The target is a DUF1573 domain-containing protein from Flavobacteriales, possibly just one domain of it: MKYLFIALVALLVTSCGDDAAQAEVGDRTTMEVKRVYNAGTVVKGENIRAEFKVKNTGDKPLVIADVKPSCSCTVGDFPKEPIAPGEIGVIIANVDTDKVNGSRVDKKVTVLANTTPRTLTLKIKGTIVSK

The starting binder is a nanobody: QVQLQESGGGLVQSGGSLRLSCAASRNISSFNRMGWYRQAPGNQRELVASITGSGSINYVDSVKGRFTISRDIAENTVYLQMNSLNPEDTAVYYCKGLQLTEEPLLVYWGKGTQVTVSS

Predicted structure:
């Protein structure tokens, strides 16, 4: 048995796919991410593309199960494969400032992952000015 | 203890279509993400398409525009409509379900269904 691959509860030789890609039953890890993206001042109509670099700081694969945006914010991308220990994944969220009421951006993105707690809130902040 | 059972595989000529089904033994709304993976001989299992509980859908580039993932919560089934198939799509296709619970991350795999695309 070669491993980068982890413990199965179970059965013999079931190599469950990739060595670094498989999350295990009962396996939790930790992540580190700067939780606030400051967009600064943006002109109405510009897109805010917020990047959140998520580092797996534990010793088990980090699995992002879903990323749920608040209204008027969309998820552009997030890692679909497990993030190996010590590695970094990127979550992309977009804000269309034409669809923001008022001059203030204060949007939330909820990340679901195999961490404790399972949910993490990321924030996108900024100020919109008229042209 | 959820069981996933794939069906709908088979032999099809290049340019043809197949619809794969993944029936779950429990309510699929409890999965945070479900998806289809495939494994050709000699290759690692690769993601094909996924759909999350929030409705986010992802495809690997090689299938965009040809494959469509969907789900029917009432039937506890996830589908993969595969159009414009070519021989490079030949593989065993697996359904995967991912559920975050209070204690463990739970990953469920189906047993796979063979798709063979002949020229």
């Amino acid at each position: 048995m070669k491993y980068l691959f982890i413990a199965l509860v179970a059965l013999l030789v079931t190599s469950c796919g990739d060595d670094a890609a498989q999350a295990e039953v009962g396996d939790r890890t930790t992540m580190e991410v700067k939780r606030v993206y400051n967009a600064g001042t943006v002109v109405k109509g510009e897109n805010i593309r917020a990047e959140f670099k998520v580092k797996n700081t534990g010793d088990k694969p980090l699995v992002i199960a879903d990323v749920k945006p608040s209204c008027s914010c969309t998820v552009g991308d997030f890692p679909k494969e497990p993030i190996a220990p010590g590695e970094i994944g990127v979550i992309i969220a977009n804000v269309d400032t034409d669809k923001v009421n008022g001059s203030r951006v204060d949007k939330k993105v909820t990340v679901l992952a195999n961490t404790t707690p399972r949910t993490l809130t990321l924030k996108i902040k900024g100020t919109i000015v008229s042209k | 203890q959820v069981q996933l059972q794939e069906s709908g595989g088979g032999l099809v000529q290049s340019g043809g279509s197949l619809r794969l089904s993944c029936a779950a033994s429990r309510n699929i709304s409890s999965f945070n993400r479900m998806g289809w993976y495939r494994q050709a001989p000699g290759n690692q299992r690769e993601l094909v398409a996924s759909i999350t509980g929030s409705g986010s859908i992802n495809y690997v580039d090689s299938v965009k525009g040809r494959f469509t993932i969907s789900r029917d919560i009432a039937e506890n089934t996830v589908y993969l409509q595969m159009n414009s198939l070519n021989p490079e799509d030949t593989a065993v296709y697996y359904c995967k379900g991912l559920q975050l619970t209070e204690e463990p991350l739970l990953v469920y795999w189906g047993k796979g269904t063979q798709v063979t695309v002949s020229s």

Numbering is sequential along each chain, with no antibody scheme. Every structure and binding effect here is predicted, not measured.

The nanobody's CDR1 and CDR2 face the target around I64, A65, D66, K68, F78 and K80. CDR3 covers a largely nonpolar patch at target V63, A65 and L112 to N114, and reaches R118, R28 and V25. Each variant is compared with the template, the best design so far.

What happens with T to V at position 52, G to S at position 53 and N to S at position 58? The threonine hydrogen-bonds to target D66 and touches F78, the glycine grazes D66, and the asparagine rests on K80.

Result: The variant ranks far lower, with no reliable pose. Valine resembles threonine but lacks its hydroxyl, so losing the D66 bond is one plausible cause.

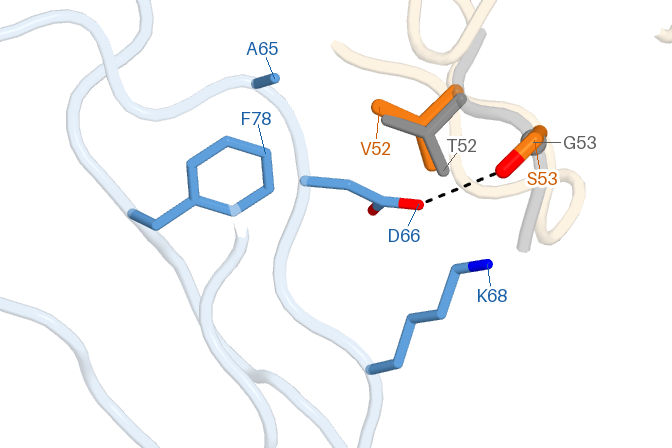
T to V at position 52 and G to S at position 53, near target D66 and F78, with old side chains gray, new ones orange and target residues blue. Here and below, any dashes link polar atoms that lie close in one sampled model; the text follows the consensus of the predictions, so the two can differ.

How about R to Y at position 33, I to T at position 57 and P to A at position 104? The arginine hydrogen-bonds to the target backbone at I64, A65 and K80, the isoleucine has no lasting contact, and the proline touches V25.

Result: Computed binding drops sharply, and the pose is uncertain. Tyrosine probably cannot replace an arginine that donates hydrogen bonds in several directions.

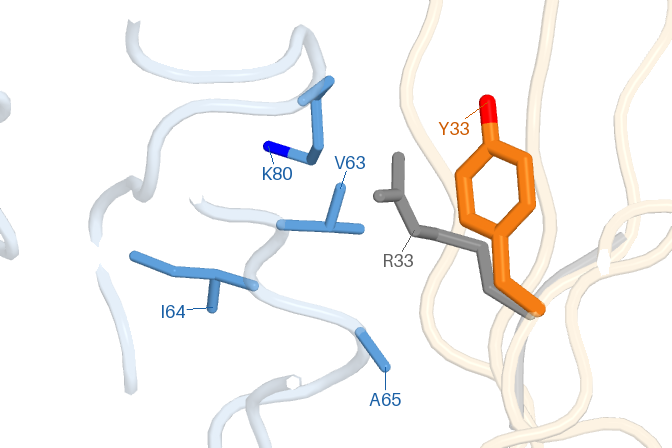
R to Y at position 33, overlaid on the template's pose, near target I64, A65 and K80.

What follows from T to H at position 52, L to Y at position 98 and L to Y at position 100? The threonine bonds to target D66, both leucines touch A65, and the second also covers L112 to N114 and R118.

Result: This ranks much lower, without a dependable pose. The larger rings may crowd the interface, though none can be singled out.

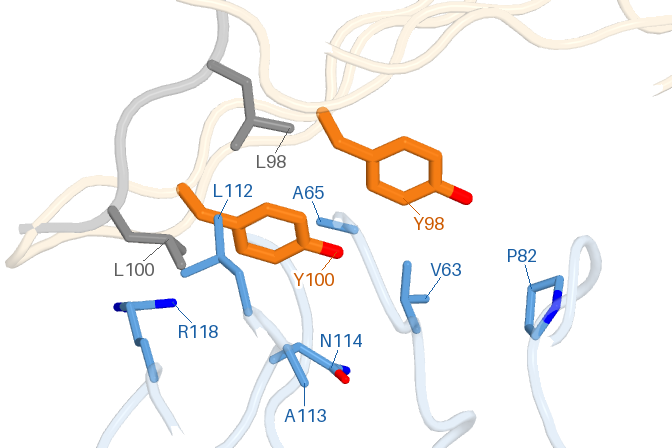
L to Y at positions 98 and 100, near target A65, L112 and N114.

What does S to N at position 56 do alone? The serine only brushes target F78.

Result: Computed binding goes up, and this becomes the template. The asparagine lies against target F78 and hydrogen-bonds to the V75 backbone, suggesting that its longer polar side chain spans a gap serine cannot.

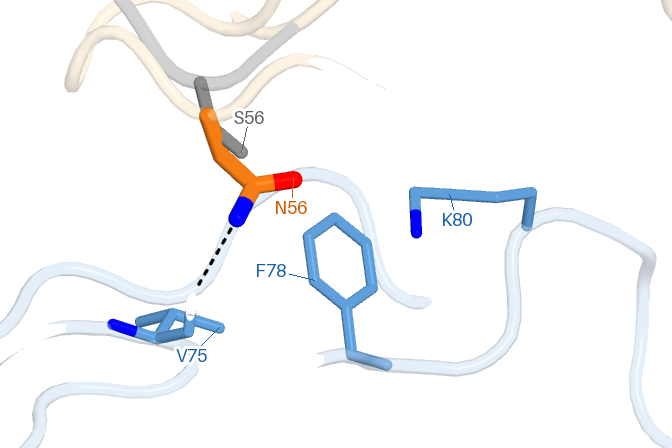
S to N at position 56, near target V75, F78 and K80.

What about T to S at position 52, G to L at position 53 and V to I at position 107? The threonine contacts target D66 and F78, the glycine's backbone now bonds to D66, and the valine's backbone pairs with E24.

Result: The variant ranks higher, and all three substitutions carry forward. The D66 side-chain bond and E24 pairing survive, while the leucine hardly touches the target. Binder R33 gains contact with target F78, perhaps using room freed by the smaller serine, and binder N56 and W109 bond to target K80 and E24, respectively.

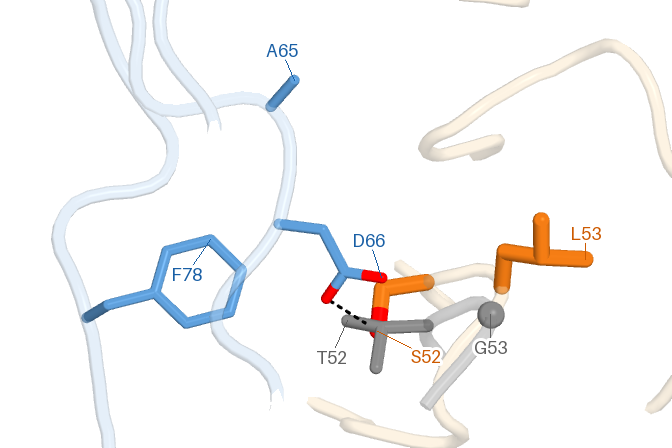
T to S at position 52 and G to L at position 53, near target D66 and F78.

Where do N to I at position 32, S to D at position 54 and Y to N at position 108 lead? The asparagine touches target A65, the serine hydrogen-bonds to D66 and the V67 backbone, and the tyrosine rests on A23.

Result: Computed binding falls steeply, with no trustworthy pose. Repulsion between the new aspartate and target D66 is a likely contributor.

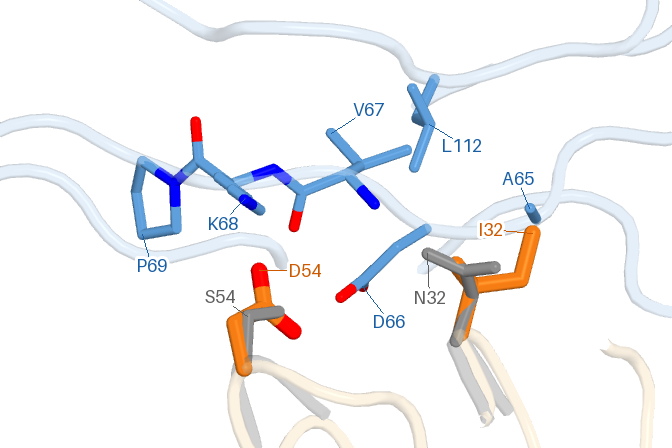
S to D at position 54 and N to I at position 32, overlaid on the template's pose, near target A65, D66 and K68.

What comes of R to W at position 33, P to A at position 104 and L to V at position 106? The arginine bonds to the target backbone, the proline touches V25, and the leucine skims E24 and V25.

Result: It ranks far lower. Tryptophan lies against target A65 and F78 but makes none of arginine's hydrogen bonds, suggesting that packing cannot replace them. The other new residues make only glancing contact.

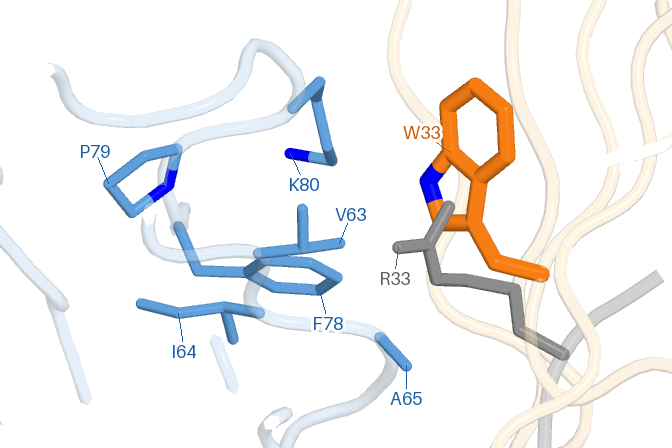
R to W at position 33, near target I64, A65, F78 and K80.

How do N to S at position 58, L to I at position 100 and P to A at position 104 fare? The old residues contact target K80, the patch around L112, and V25, respectively.

Result: Computed binding goes up, giving a new template. Serine keeps the K80 contact, and isoleucine covers the same patch with a backbone bond to R118, while alanine loosens the V25 contact. Isoleucine's branching may fit better, but the contacts do not settle the cause.

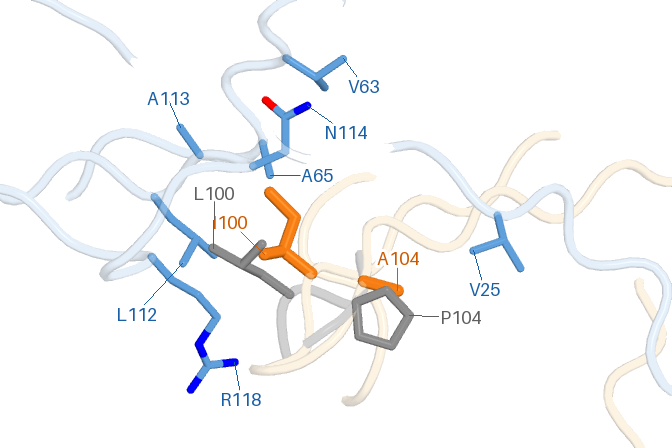
L to I at position 100 and P to A at position 104, near target V25, L112 and R118.

What if the substitutions are R to Y at position 33, L to H at position 53 and N to H at position 56? The arginine and asparagine both contact target F78 and K80, and the leucine grazes D66.

Result: The variant ranks much lower. None of the new residues holds a steady target contact, which again points to the missing arginine without isolating it.

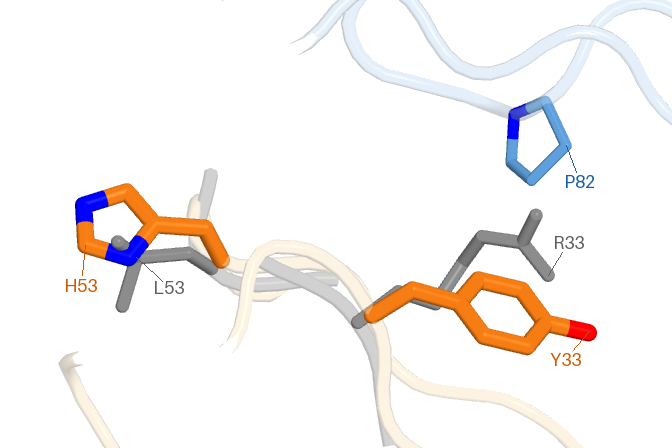
R to Y at position 33 and L to H at position 53, with the old binder overlaid on the new pose and target P82 drawn.

What about S to Y at position 58, L to F at position 105 and I to T at position 107? The serine touches target K80, the leucine sits on V63 and N114, and the leucine and isoleucine backbones pair with G26 and E24.

Result: Computed binding is essentially unchanged, so the template stays. The K80 contact and both pairings persist. Phenylalanine also reaches target D27, but binder I100 loses target L112, so gains and losses may cancel.

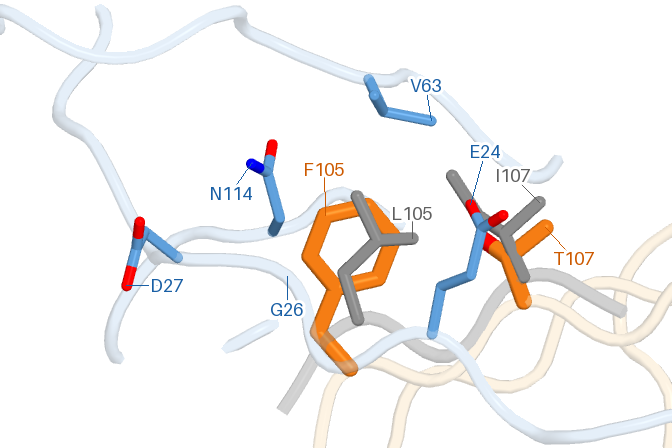
L to F at position 105 and I to T at position 107, near target E24, G26, V63 and N114.

What does L to F at position 98 do by itself? The leucine nestles against target V63 and A65.

Result: Computed binding goes down. Phenylalanine keeps V63 but loses A65, so a flat ring seems to fit this spot less well.

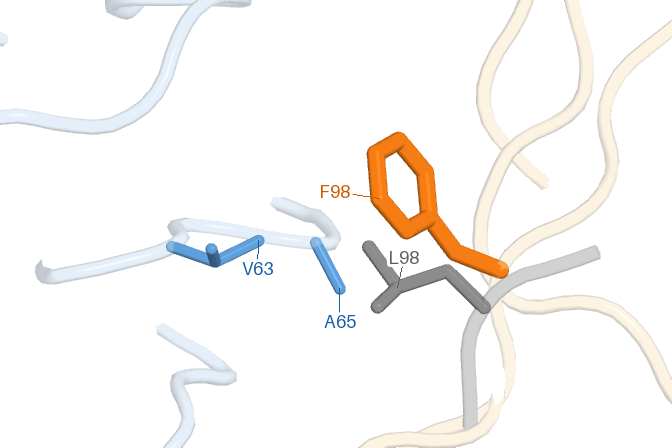
L to F at position 98, near target V63 and A65.

What happens on restoring starting residues with S to T at position 52, S to N at position 58 and I to L at position 100? The template's residues contact target D66, K80 and the L112 patch, respectively.

Result: This ranks lower. Those contacts remain, but binder N32 loses target L112 and binder L98 loses target V63, hinting at effects on neighboring packing.

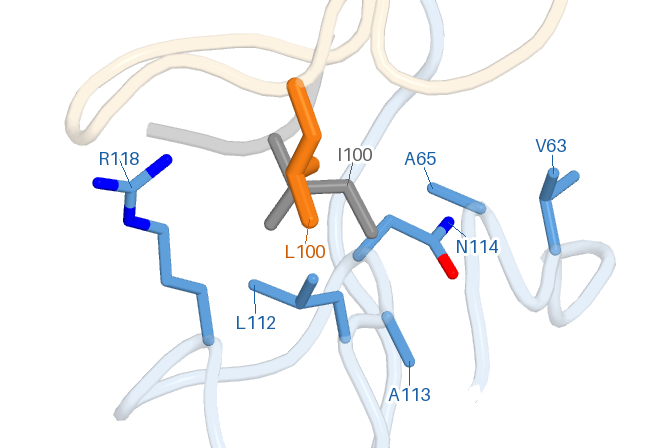
I to L at position 100, near target A65, L112 and R118.

How about S to T at position 54, L to V at position 106 and I to A at position 107? The serine bonds to target D66 and V67, the leucine touches A23, and the isoleucine pairs with E24.

Result: Computed binding goes far down, despite new framework contacts with target A21 and Q22. Threonine keeps a D66 bond but loses serine's backbone bonds, and binder I100 slips from target N114. Its extra methyl may displace CDR2, though the smaller CDR3 residues could also matter.

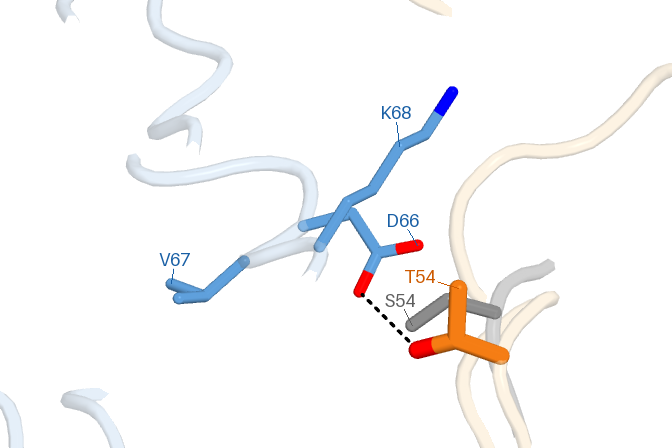
S to T at position 54, near target D66, V67 and K68.

What follows from S to P at position 52, L to I at position 53 and T to N at position 101? The serine bonds to target D66, while the leucine and threonine graze D66 and R118.

Result: The variant ranks lower. Proline touches target F78 but cannot donate a hydrogen bond to D66, the likeliest cost, since the other two positions remain peripheral.

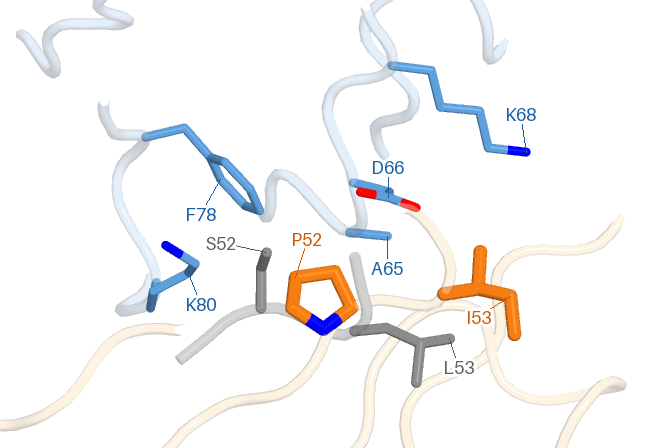
S to P at position 52 and L to I at position 53, near target D66, K68 and F78.

And S to Y at position 58, A to G at position 104 and L to F at position 105? The serine touches target K80, the alanine skims V25 and G26, and the leucine contacts G26, V63 and N114.

Result: Computed binding goes up, and the substitutions are kept. Both rings preserve the old contacts, binder E103 pairs its backbone with target R28, and binder Y37 bonds to target E81. The same rings earlier gave no gain alongside threonine at position 107, so glycine's flexibility, the retained isoleucine, or both may make the difference.

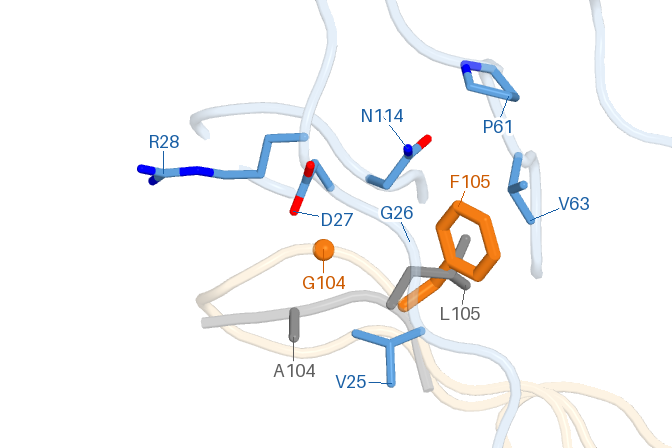
L to F at position 105 and A to G at position 104, near target G26, R28, V63 and N114.

This last variant is the best overall, ranking far above the start with a confidently predicted interface: QVQLQESGGGLVQSGGSLRLSCAASRNISSFNRMGWYRQAPGNQRELVASISLSGNIYYVDSVKGRFTISRDIAENTVYLQMNSLNPEDTAVYYCKGLQITEEGFLIYWGKGTQVTVSS

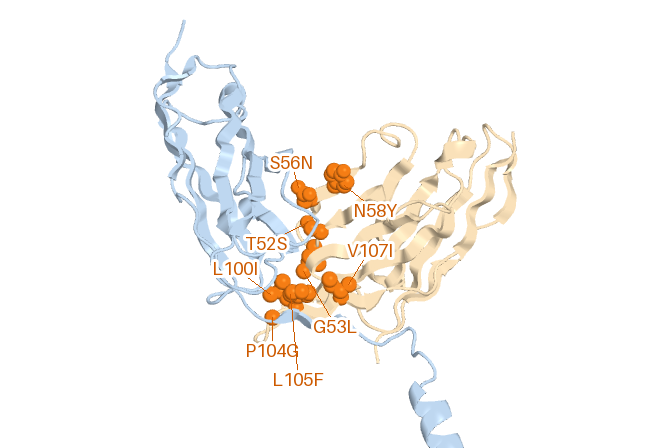
The final complex, target pale blue and binder pale orange, with side chains that differ from the start as orange spheres.

What does this target want from a binder? The predictions favor arginine at position 33 for the target backbone at I64, A65 and K80, serines at 52 and 54 for D66, and asparagine at 56 against F78. For the nonpolar patch they favor leucine at 98 and isoleucine at 100. Binder positions 103, 105 and 107 pair backbones with target R28, G26 and E24, with glycine at 104 in the best design, and binder E102 forms a salt bridge with target R118. Rings are accommodated at 58 and 105. The predictions argue against phenylalanine at 98 and, from combined substitutions only, against aromatics at 33, losing the hydroxyl at 52, and charge or branching at 54.